Mutating a nanobody against a DUF4288 protein

The target is a DUF4288 domain-containing protein from Bacteroidota: MKKITLYEFESPNIKISMKVYFNDRNELIFDGYDIGKTVNELMGDSDYEYQYTIQFEEAKKIANLFNVNIDEKIAFLKEIKSRFNENDAYSKFGRFMRENNIEFESFTWS

The binder starts as this nanobody (VHH): QVQLVESGGGSVQAGGSLRLSCAASGNTFSLYISGWFRQAPGKEREGVAALIRDDGKTYYADSVKGRFTVSLDNAKNTVYLQMNSLKPEDTALYYCAALKAPHLSQFLLGLGIDYWGQGTQVTVSA

The predicted pose of the binder on its target:
């Protein structure tokens, strides 16, 4: 399965990576993670992961809103990238889904 | 555009309590993380507490864990910092801060913060 990078950022103190893809269960995954050295020193030791899981039927609603064919998965993922490609892509995508009544599960892992 | 205004600072004896308020106005729907920083004289500004607005999860600096509580009242667009069992080393200028992105490490480091308040002074005497 091909992952499309929405946003990447790297500095001495933090690395940010956000990607979208379909998993083996045909679910749309928005997967983001941050690695921060100072978090380990100040707040405890962990990478920070934040994720949306969207069932295929809900992902079809998104594709319809974008006027793209969900069966063209790479084109659909690239359309997500064209709209959600900045530092705040995760929060913007979540807001977009809520405003359009798209059901999803969200998880944070620290 | 978001504006953050702190209130509730003051002087208190060690062991006392204070509650800080941070009233937010403007496009607060864009905010993902809210929280508090502090800066004591001669020290760098440090993260104190953070709250993820979507799920209410909270994070604290080790030095305040168990004593301070951050909370959000969505109806009032106000973030609170309840400070209990205050110590002289808690004396600082306290700032409200907010970030539009989910990057907790970025928030806690004070990097790329989208909005800052002006600060409210907390002084804890022995």
């Amino acid at each position: 399965m091909k992952k499309i990078t929405l946003y990447e950022f790297e500095s001495p103190n933090i690395k940010i990576s956000m990607k979208v893809y379909f998993n083996d269960r045909n679910e749309l995954i928005f997967d983001g993670y941050d690695i921060g050295k100072t978090v380990n020193e100040l707040m405890g030791d962990s990478d920070y992961e934040y994720q949306y899981t969207i069932q295929f039927e809900e992902a079809k609603k998104i594709a319809n809103l974008f006027n793209v064919n969900i069966d063209e998965k790479i084109a659909f993922l690239k359309e997500i990238k064209s709209r959600f490609n900045e530092n705040d892509a995760y929060s913007k995508f979540g807001r977009f889904m809520r405003e359009n009544n798209i059901e999803f599960e969200s998880f944070t892992w620290s | 555009q978001v504006q953050l205004v702190e209130s509730g600072g003051g002087s208190v004896q060690a062991g006392g309590s204070l509650r800080l308020s941070c009233a937010a106005s403007g496009n607060t729907f864009s905010l993902y993380i809210s929280g508090w920083f502090r800066q004591a004289p001669g020290k760098e500004r440090e993260g104190v507490a953070a709250l993820i607005r979507d799920d209410g999860k909270t994070y604290y600096a080790d030095s305040v864990k168990g004593r301070f509580t951050v909370s959000l009242d969505n109806a009032k667009n106000t973030v609170y910092l309840q400070m209990n069992s205050l110590k002289p080393e808690d004396t600082a200028l306290y700032y409200c801060a907010a970030l539009k992105a989910p990057h907790l490490s970025q928030f806690l480091l004070g990097l790329g913060i989208d909005y800052w308040g002006q600060g409210t002074q907390v002084t804890v005497s022995a």

Numbering is sequential along each chain, with no antibody scheme. The starting nanobody makes most of its contacts through its CDR3 loop. The target site combines hydrophobic residues (Ile16, Met18, Val39, Met43), aromatic rings (Tyr48, Tyr50, Tyr90) and polar or charged groups (Asp34, Asn87, Asp88, Ser91, Arg98). All structures and binding effects here are computed predictions, not measurements. Every mutation is in the nanobody and is made on the working design, meaning the best one so far.

1. Q: What happens when Tyr32 in CDR1 changes to Arg? A: The design is a poorer predicted binder than the start. Tyr32 rests against target Tyr90 and Ser91, whereas the arginine cannot be placed reliably. A flexible, charged chain is probably a poor substitute for a flat ring here.

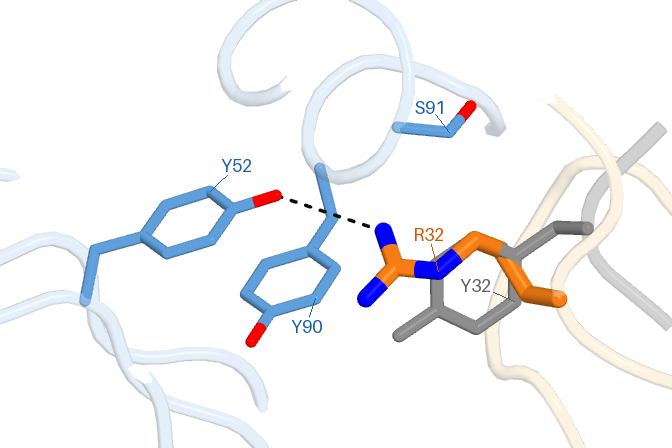
Tyr32 to Arg, with the old side chain in gray, the new one in orange, and target Tyr52, Tyr90 and Ser91 in blue. Dashes in these pictures mark polar contacts in a single prediction; the discussion ignores those that don't recur across predictions.

2. Q: How does His103 to Arg, in CDR3, fare? A: It is predicted to impair binding. His103 nestles against target Ile16, Met18 and Asp34 and hydrogen-bonds to Asp34, Tyr50 and Asn87. Arginine could in principle pair with the aspartate, but its position is uncertain, and it may be too long for the space.

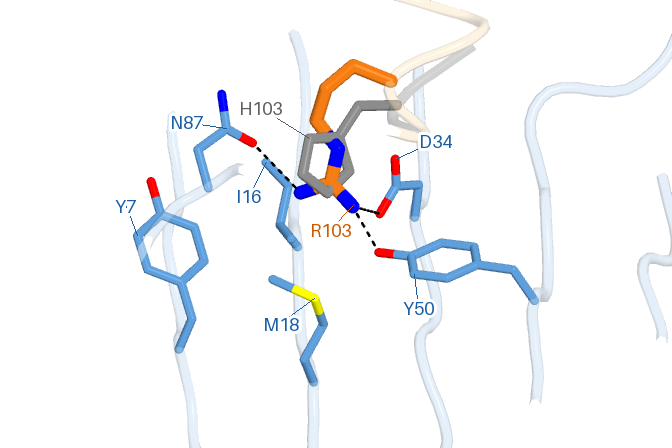
His103 to Arg, among target Ile16, Met18, Asp34, Tyr50 and Asn87.

3. Q: What does Leu108 to Phe do in CDR3? A: It is predicted to improve binding, and Phe108 enters the working design. Leucine touches target Met43, while the ring lies against Leu42. Nanobody Leu109 also moves from target Thr38 to Asn13. The broader side chain may cover the hydrophobic face of this helix better.

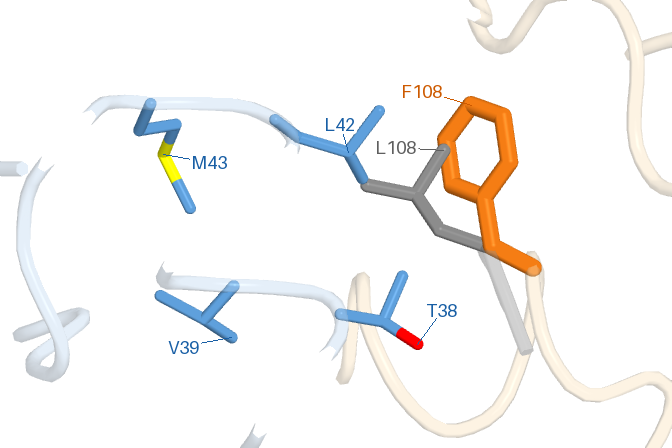
Leu108 to Phe, beside target Thr38, Val39, Leu42 and Met43.

4. Q: What about Ala101 to Thr, earlier in CDR3? A: It scores below the working design. Alanine's methyl group sits against target Asn87 and Asp88. A branched side chain may crowd that loop, though there is no dependable model of threonine to show it.

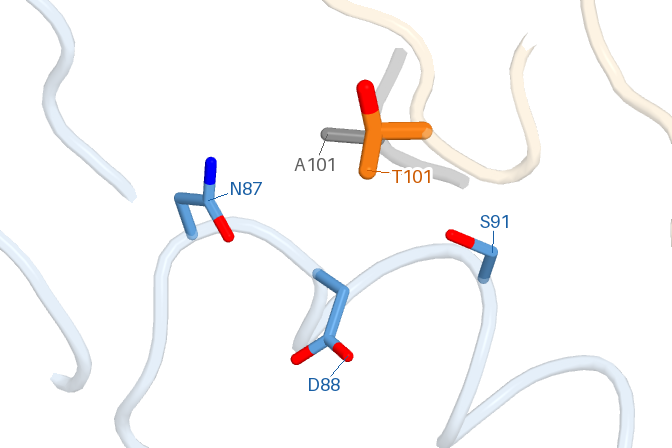
Ala101 to Thr, near target Asn87, Asp88 and Ser91.

5. Q: And Ala101 to Asn? A: This too is a poorer predicted binder. Asparagine still meets target Asn87 and Asp88, but nanobody Ser105 leaves target Ile14 for Thr38 and Val39, and nanobody Leu109 picks up target Thr38. Together with threonine, this suggests that position 101 has little room to spare.

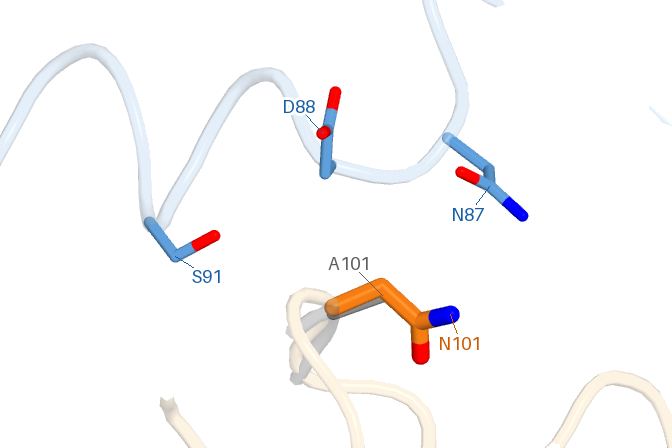
Ala101 to Asn, with target Asn87, Asp88 and Ser91.

6. Q: What follows from pairing Tyr32 to Gly with Lys57 to Arg in CDR2? A: Predicted binding is greatly diminished. Beforehand, Tyr32 contacts target Tyr90 and Ser91, and Lys57 hydrogen-bonds to target Thr108. Neither replacement can be located with confidence. Losing the ring is a plausible cause, but the mutations are not tested separately.

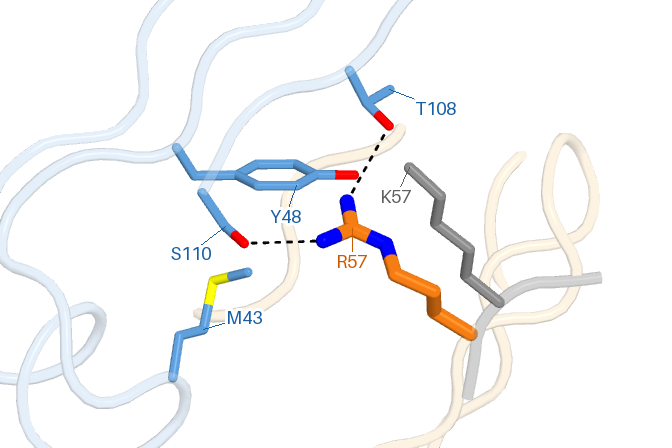
Lys57 to Arg, with target Met43, Tyr48, Thr108 and Ser110.

7. Q: How do Ile52 to Met and Asp54 to Tyr, both in CDR2, perform together? A: The pair scores below the working design. Methionine settles against target Tyr48, which isoleucine only grazes. However, Asp54's salt bridge to target Arg98 disappears, and the tyrosine finds no lasting partner. The lost charge pair may outweigh the added packing.

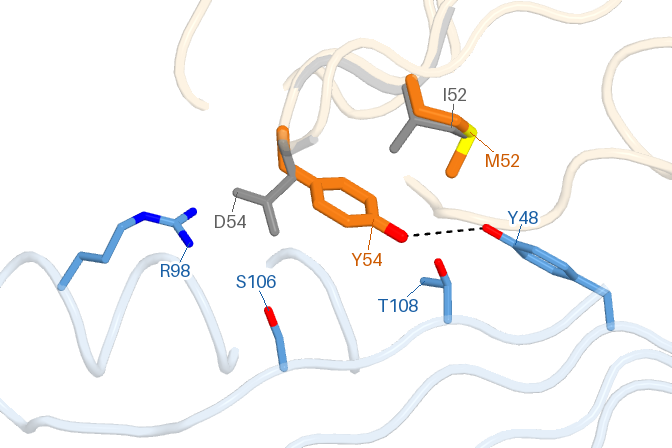
Ile52 to Met and Asp54 to Tyr, with target Tyr48, Arg98, Ser106 and Thr108.

8. Q: What is the effect of Pro102 to Asn in CDR3? A: It is predicted to boost binding greatly, so Asn102 joins Phe108 in the working design. Asparagine lies against target Tyr50 and Tyr90 just as proline does, and nanobody Ser105 gains contact with target Val39. These contacts hardly explain so large a gain. Removing proline's backbone constraint may let the loop settle better.

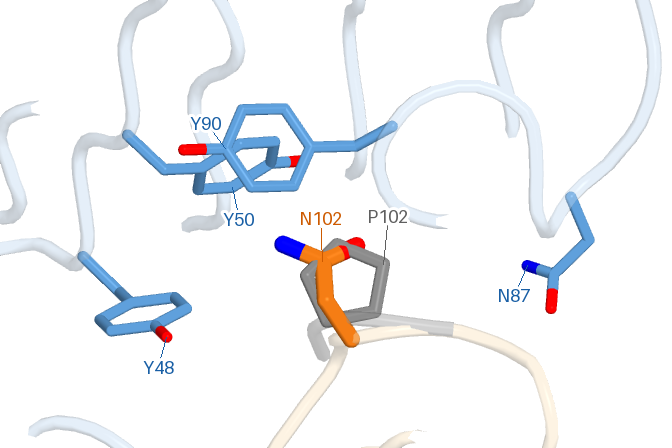
Pro102 to Asn, among target Tyr48, Tyr50, Asn87 and Tyr90.

9. Q: How does CDR3 respond to Ser105 to Ile? A: The result is a far poorer predicted binder. Serine touches target Ile14 and Val39 and hydrogen-bonds to the Val39 backbone. Isoleucine keeps those neighbours and adds target Asp34 and Gly36, but loses the bond. A small hydroxyl-bearing residue seems more useful here than extra bulk.

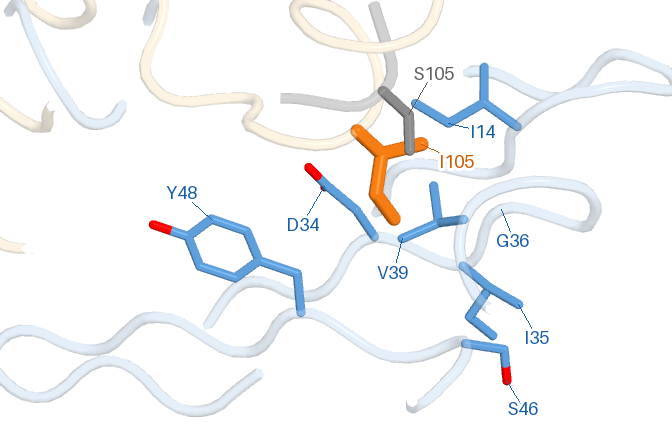
Ser105 to Ile, beside target Ile14, Asp34, Gly36 and Val39.

10. Q: What does Tyr32 to Phe do in CDR1? A: It scores about level with the working design, which keeps Tyr32. Either ring rests on target Tyr90 and Ser91, suggesting that the ring matters more than tyrosine's hydroxyl.

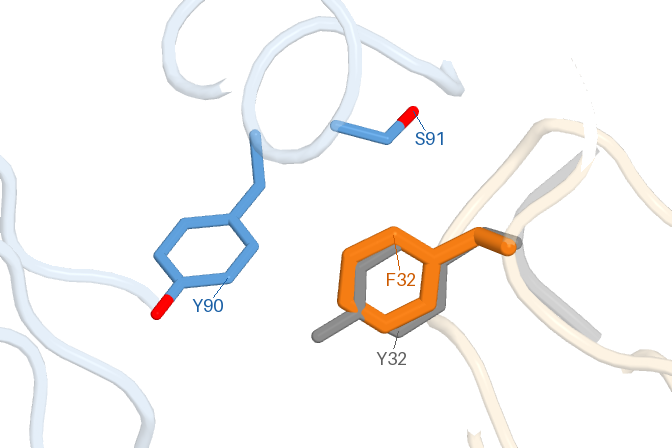
Tyr32 to Phe, next to target Tyr90 and Ser91.

11. Q: What if Asn102 to Asp is combined with His103 to Leu? A: The design scores far below the working one, and neither new residue has a trustworthy placement. Originally, Asn102 touches target Tyr50 and Tyr90, while His103 hydrogen-bonds to target Asp34, Tyr50 and the Asn87 backbone. Leucine's side chain cannot make such bonds and aspartate adds a charge, so either could be responsible.

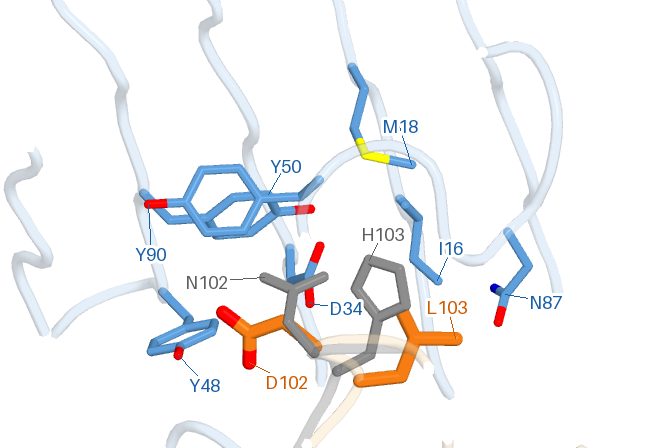
Asn102 to Asp and His103 to Leu, overlaid on the earlier design's pose, with target Asp34, Tyr50, Asn87 and Tyr90.

12. Q: What comes of Gln106 to Gly in CDR3? A: It is predicted to impair binding severely. Glutamine hydrogen-bonds to target Asn87, while glycine merely brushes target Ile14. Nanobody His103 gains packing with target Asn87 but loses its Met18 contact and Tyr50 hydrogen bond, and nanobody Leu104 leaves target Tyr48. Glycine's flexibility may unsettle this whole stretch.

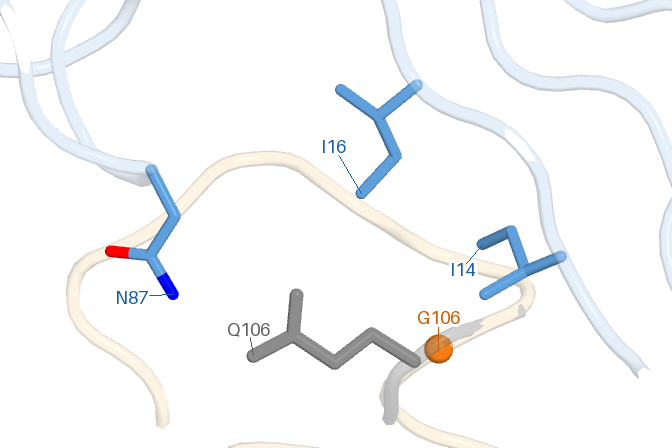
Gln106 to Gly, near target Ile14, Ile16 and Asn87.

13. Q: And Gln106 to Ile? A: It is a poorer predicted binder than the working design. Isoleucine leans on target Ile14, and nanobody His103 gains packing with target Asn87, but glutamine's hydrogen bond is gone. Hydrophobic contact apparently does not make up for that polar link.

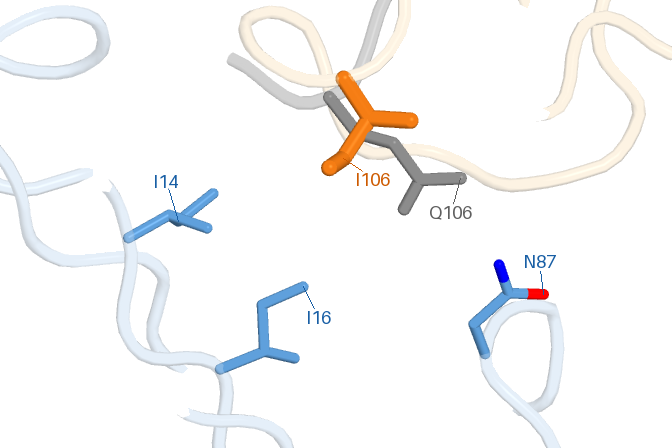
Gln106 to Ile, with target Ile14, Ile16 and Asn87.

14. Q: What does Asn102 to Asp do alone? A: It is predicted to diminish binding sharply, even with His103 intact. Asparagine sits against target Tyr50 and Tyr90, whereas aspartate's position is unresolved. Since the two are nearly the same size, the likely problem is a negative charge among these rings.

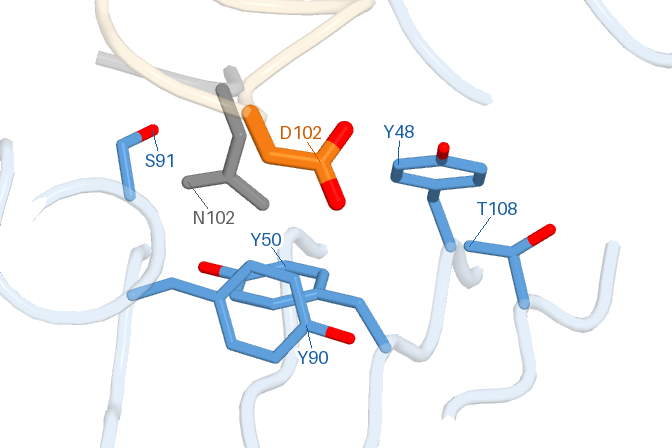
Asn102 to Asp, among target Tyr48, Tyr50, Tyr90 and Ser91.

15. Q: How does Asn102 to Met compare? A: It scores far below the working design. Methionine retains target Tyr50 and Tyr90 and also reaches Tyr48. Yet nanobody His103 loses its packing against target Asp34, and nanobody Gln106 its hydrogen bond to target Asn87. The longer chain may push its neighbours out of place.

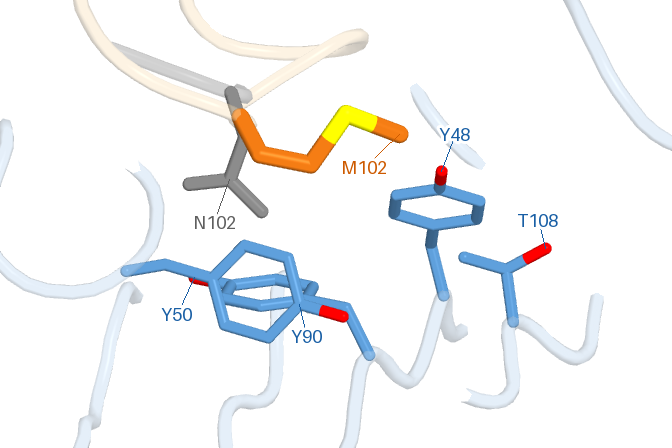
Asn102 to Met, with target Tyr48, Tyr50, Tyr90 and Thr108.

16. Q: What happens with His103 to Tyr? A: The design is a much poorer predicted binder. Histidine fits against target Ile16 and Met18 while bonding to Asp34, Tyr50 and the Asn87 backbone. Tyrosine cannot be modelled there with any certainty. As with arginine, a larger side chain probably cannot reproduce that compact, polar fit.

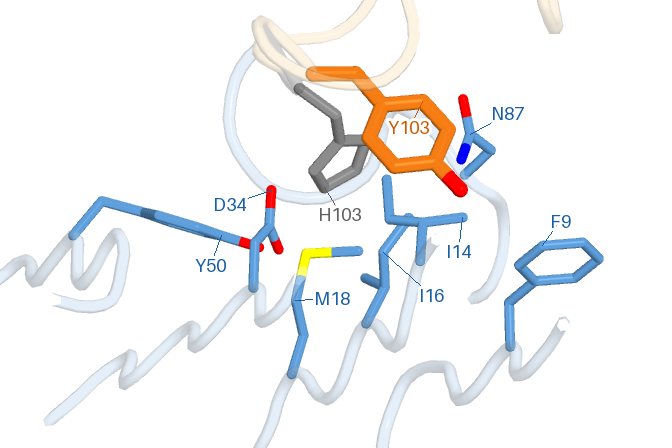
His103 to Tyr, overlaid on the earlier design's pose, with target Ile16, Met18, Asp34, Tyr50 and Asn87.

17. Q: What about Leu111 to Arg, further along CDR3? A: Predicted binding is essentially unchanged, and the mutation is not kept. Leucine has no consistent partner on the target, while arginine hydrogen-bonds to target Ser11. Competition from water may leave that bond worth little.

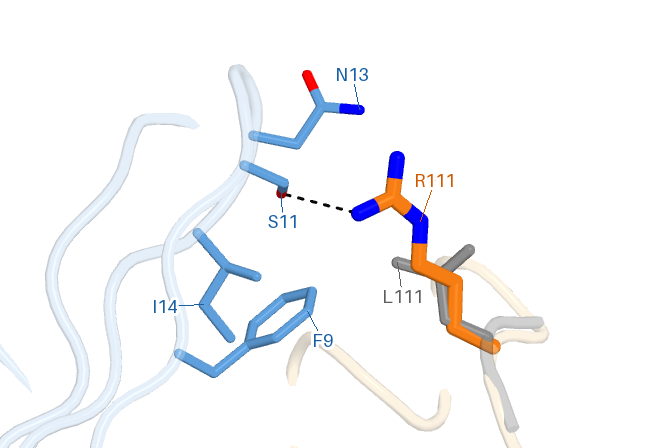
Leu111 to Arg, near target Phe9, Ser11, Asn13 and Ile14.

18. Q: How do Leu104 to Ile and Leu111 to Glu fare together in CDR3? A: They make a better predicted binder, and both are kept. Leu104 touches target Met43 and Tyr48, whereas isoleucine retains only Tyr48. Glu111 hydrogen-bonds to target Asn13, where leucine has no steady contact. Nanobody His103 trades its hydrogen bond to target Tyr50 for one to Asn87, and nanobody Gln106 gains packing against target Ile14 and Ile16. The loop may be seated better, but neither mutation can be credited alone.

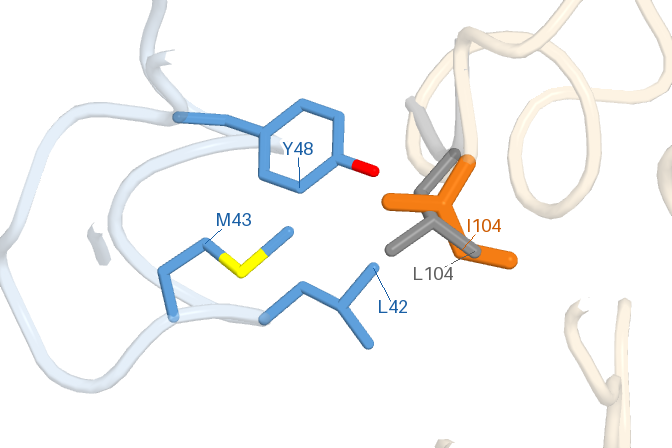
Leu104 to Ile, beside target Leu42, Met43 and Tyr48.

The best design overall carries Pro102 to Asn, Leu104 to Ile, Leu108 to Phe and Leu111 to Glu. It is a far better predicted binder than the start, and its interface is modelled with confidence.

Its sequence is: QVQLVESGGGSVQAGGSLRLSCAASGNTFSLYISGWFRQAPGKEREGVAALIRDDGKTYYADSVKGRFTVSLDNAKNTVYLQMNSLKPEDTALYYCAALKANHISQFFLGEGIDYWGQGTQVTVSA

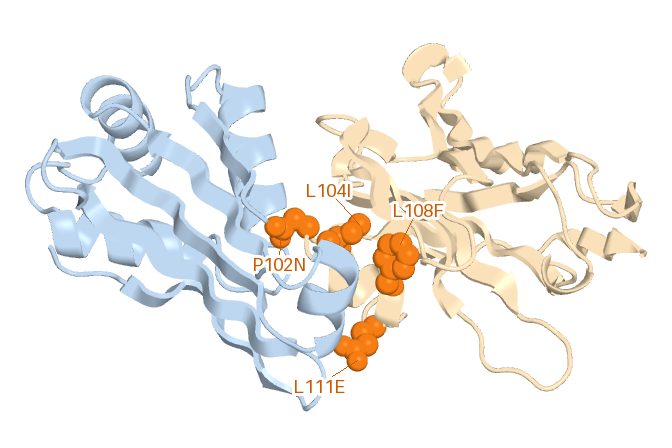
The whole final complex, with the target in pale blue, the nanobody in pale orange and the side chains that differ from the start as orange spheres.

Against this target, the predictions favor a CDR3 with compact, mostly polar residues at its centre. That means a small Ala101, a neutral Asn102 against target Tyr50 and Tyr90, and His103 bonding to target Asp34 and Asn87. A small Ser105 belongs beside target Val39, with Gln106 reaching target Asn87.

Around that centre, they favor aromatic rings at nanobody positions 32 and 108, facing target Tyr90 and Leu42 respectively. Ile104 and Glu111 are supported only as a pair, and Asp54 is probably worth keeping opposite target Arg98. They argue against larger residues at nanobody positions 101, 103 and 105, an acidic or long side chain at 102, and giving up the ring at 32 or the amide at 106. Extra hydrophobic contact that costs a hydrogen bond or salt bridge is generally predicted to be a poor trade here.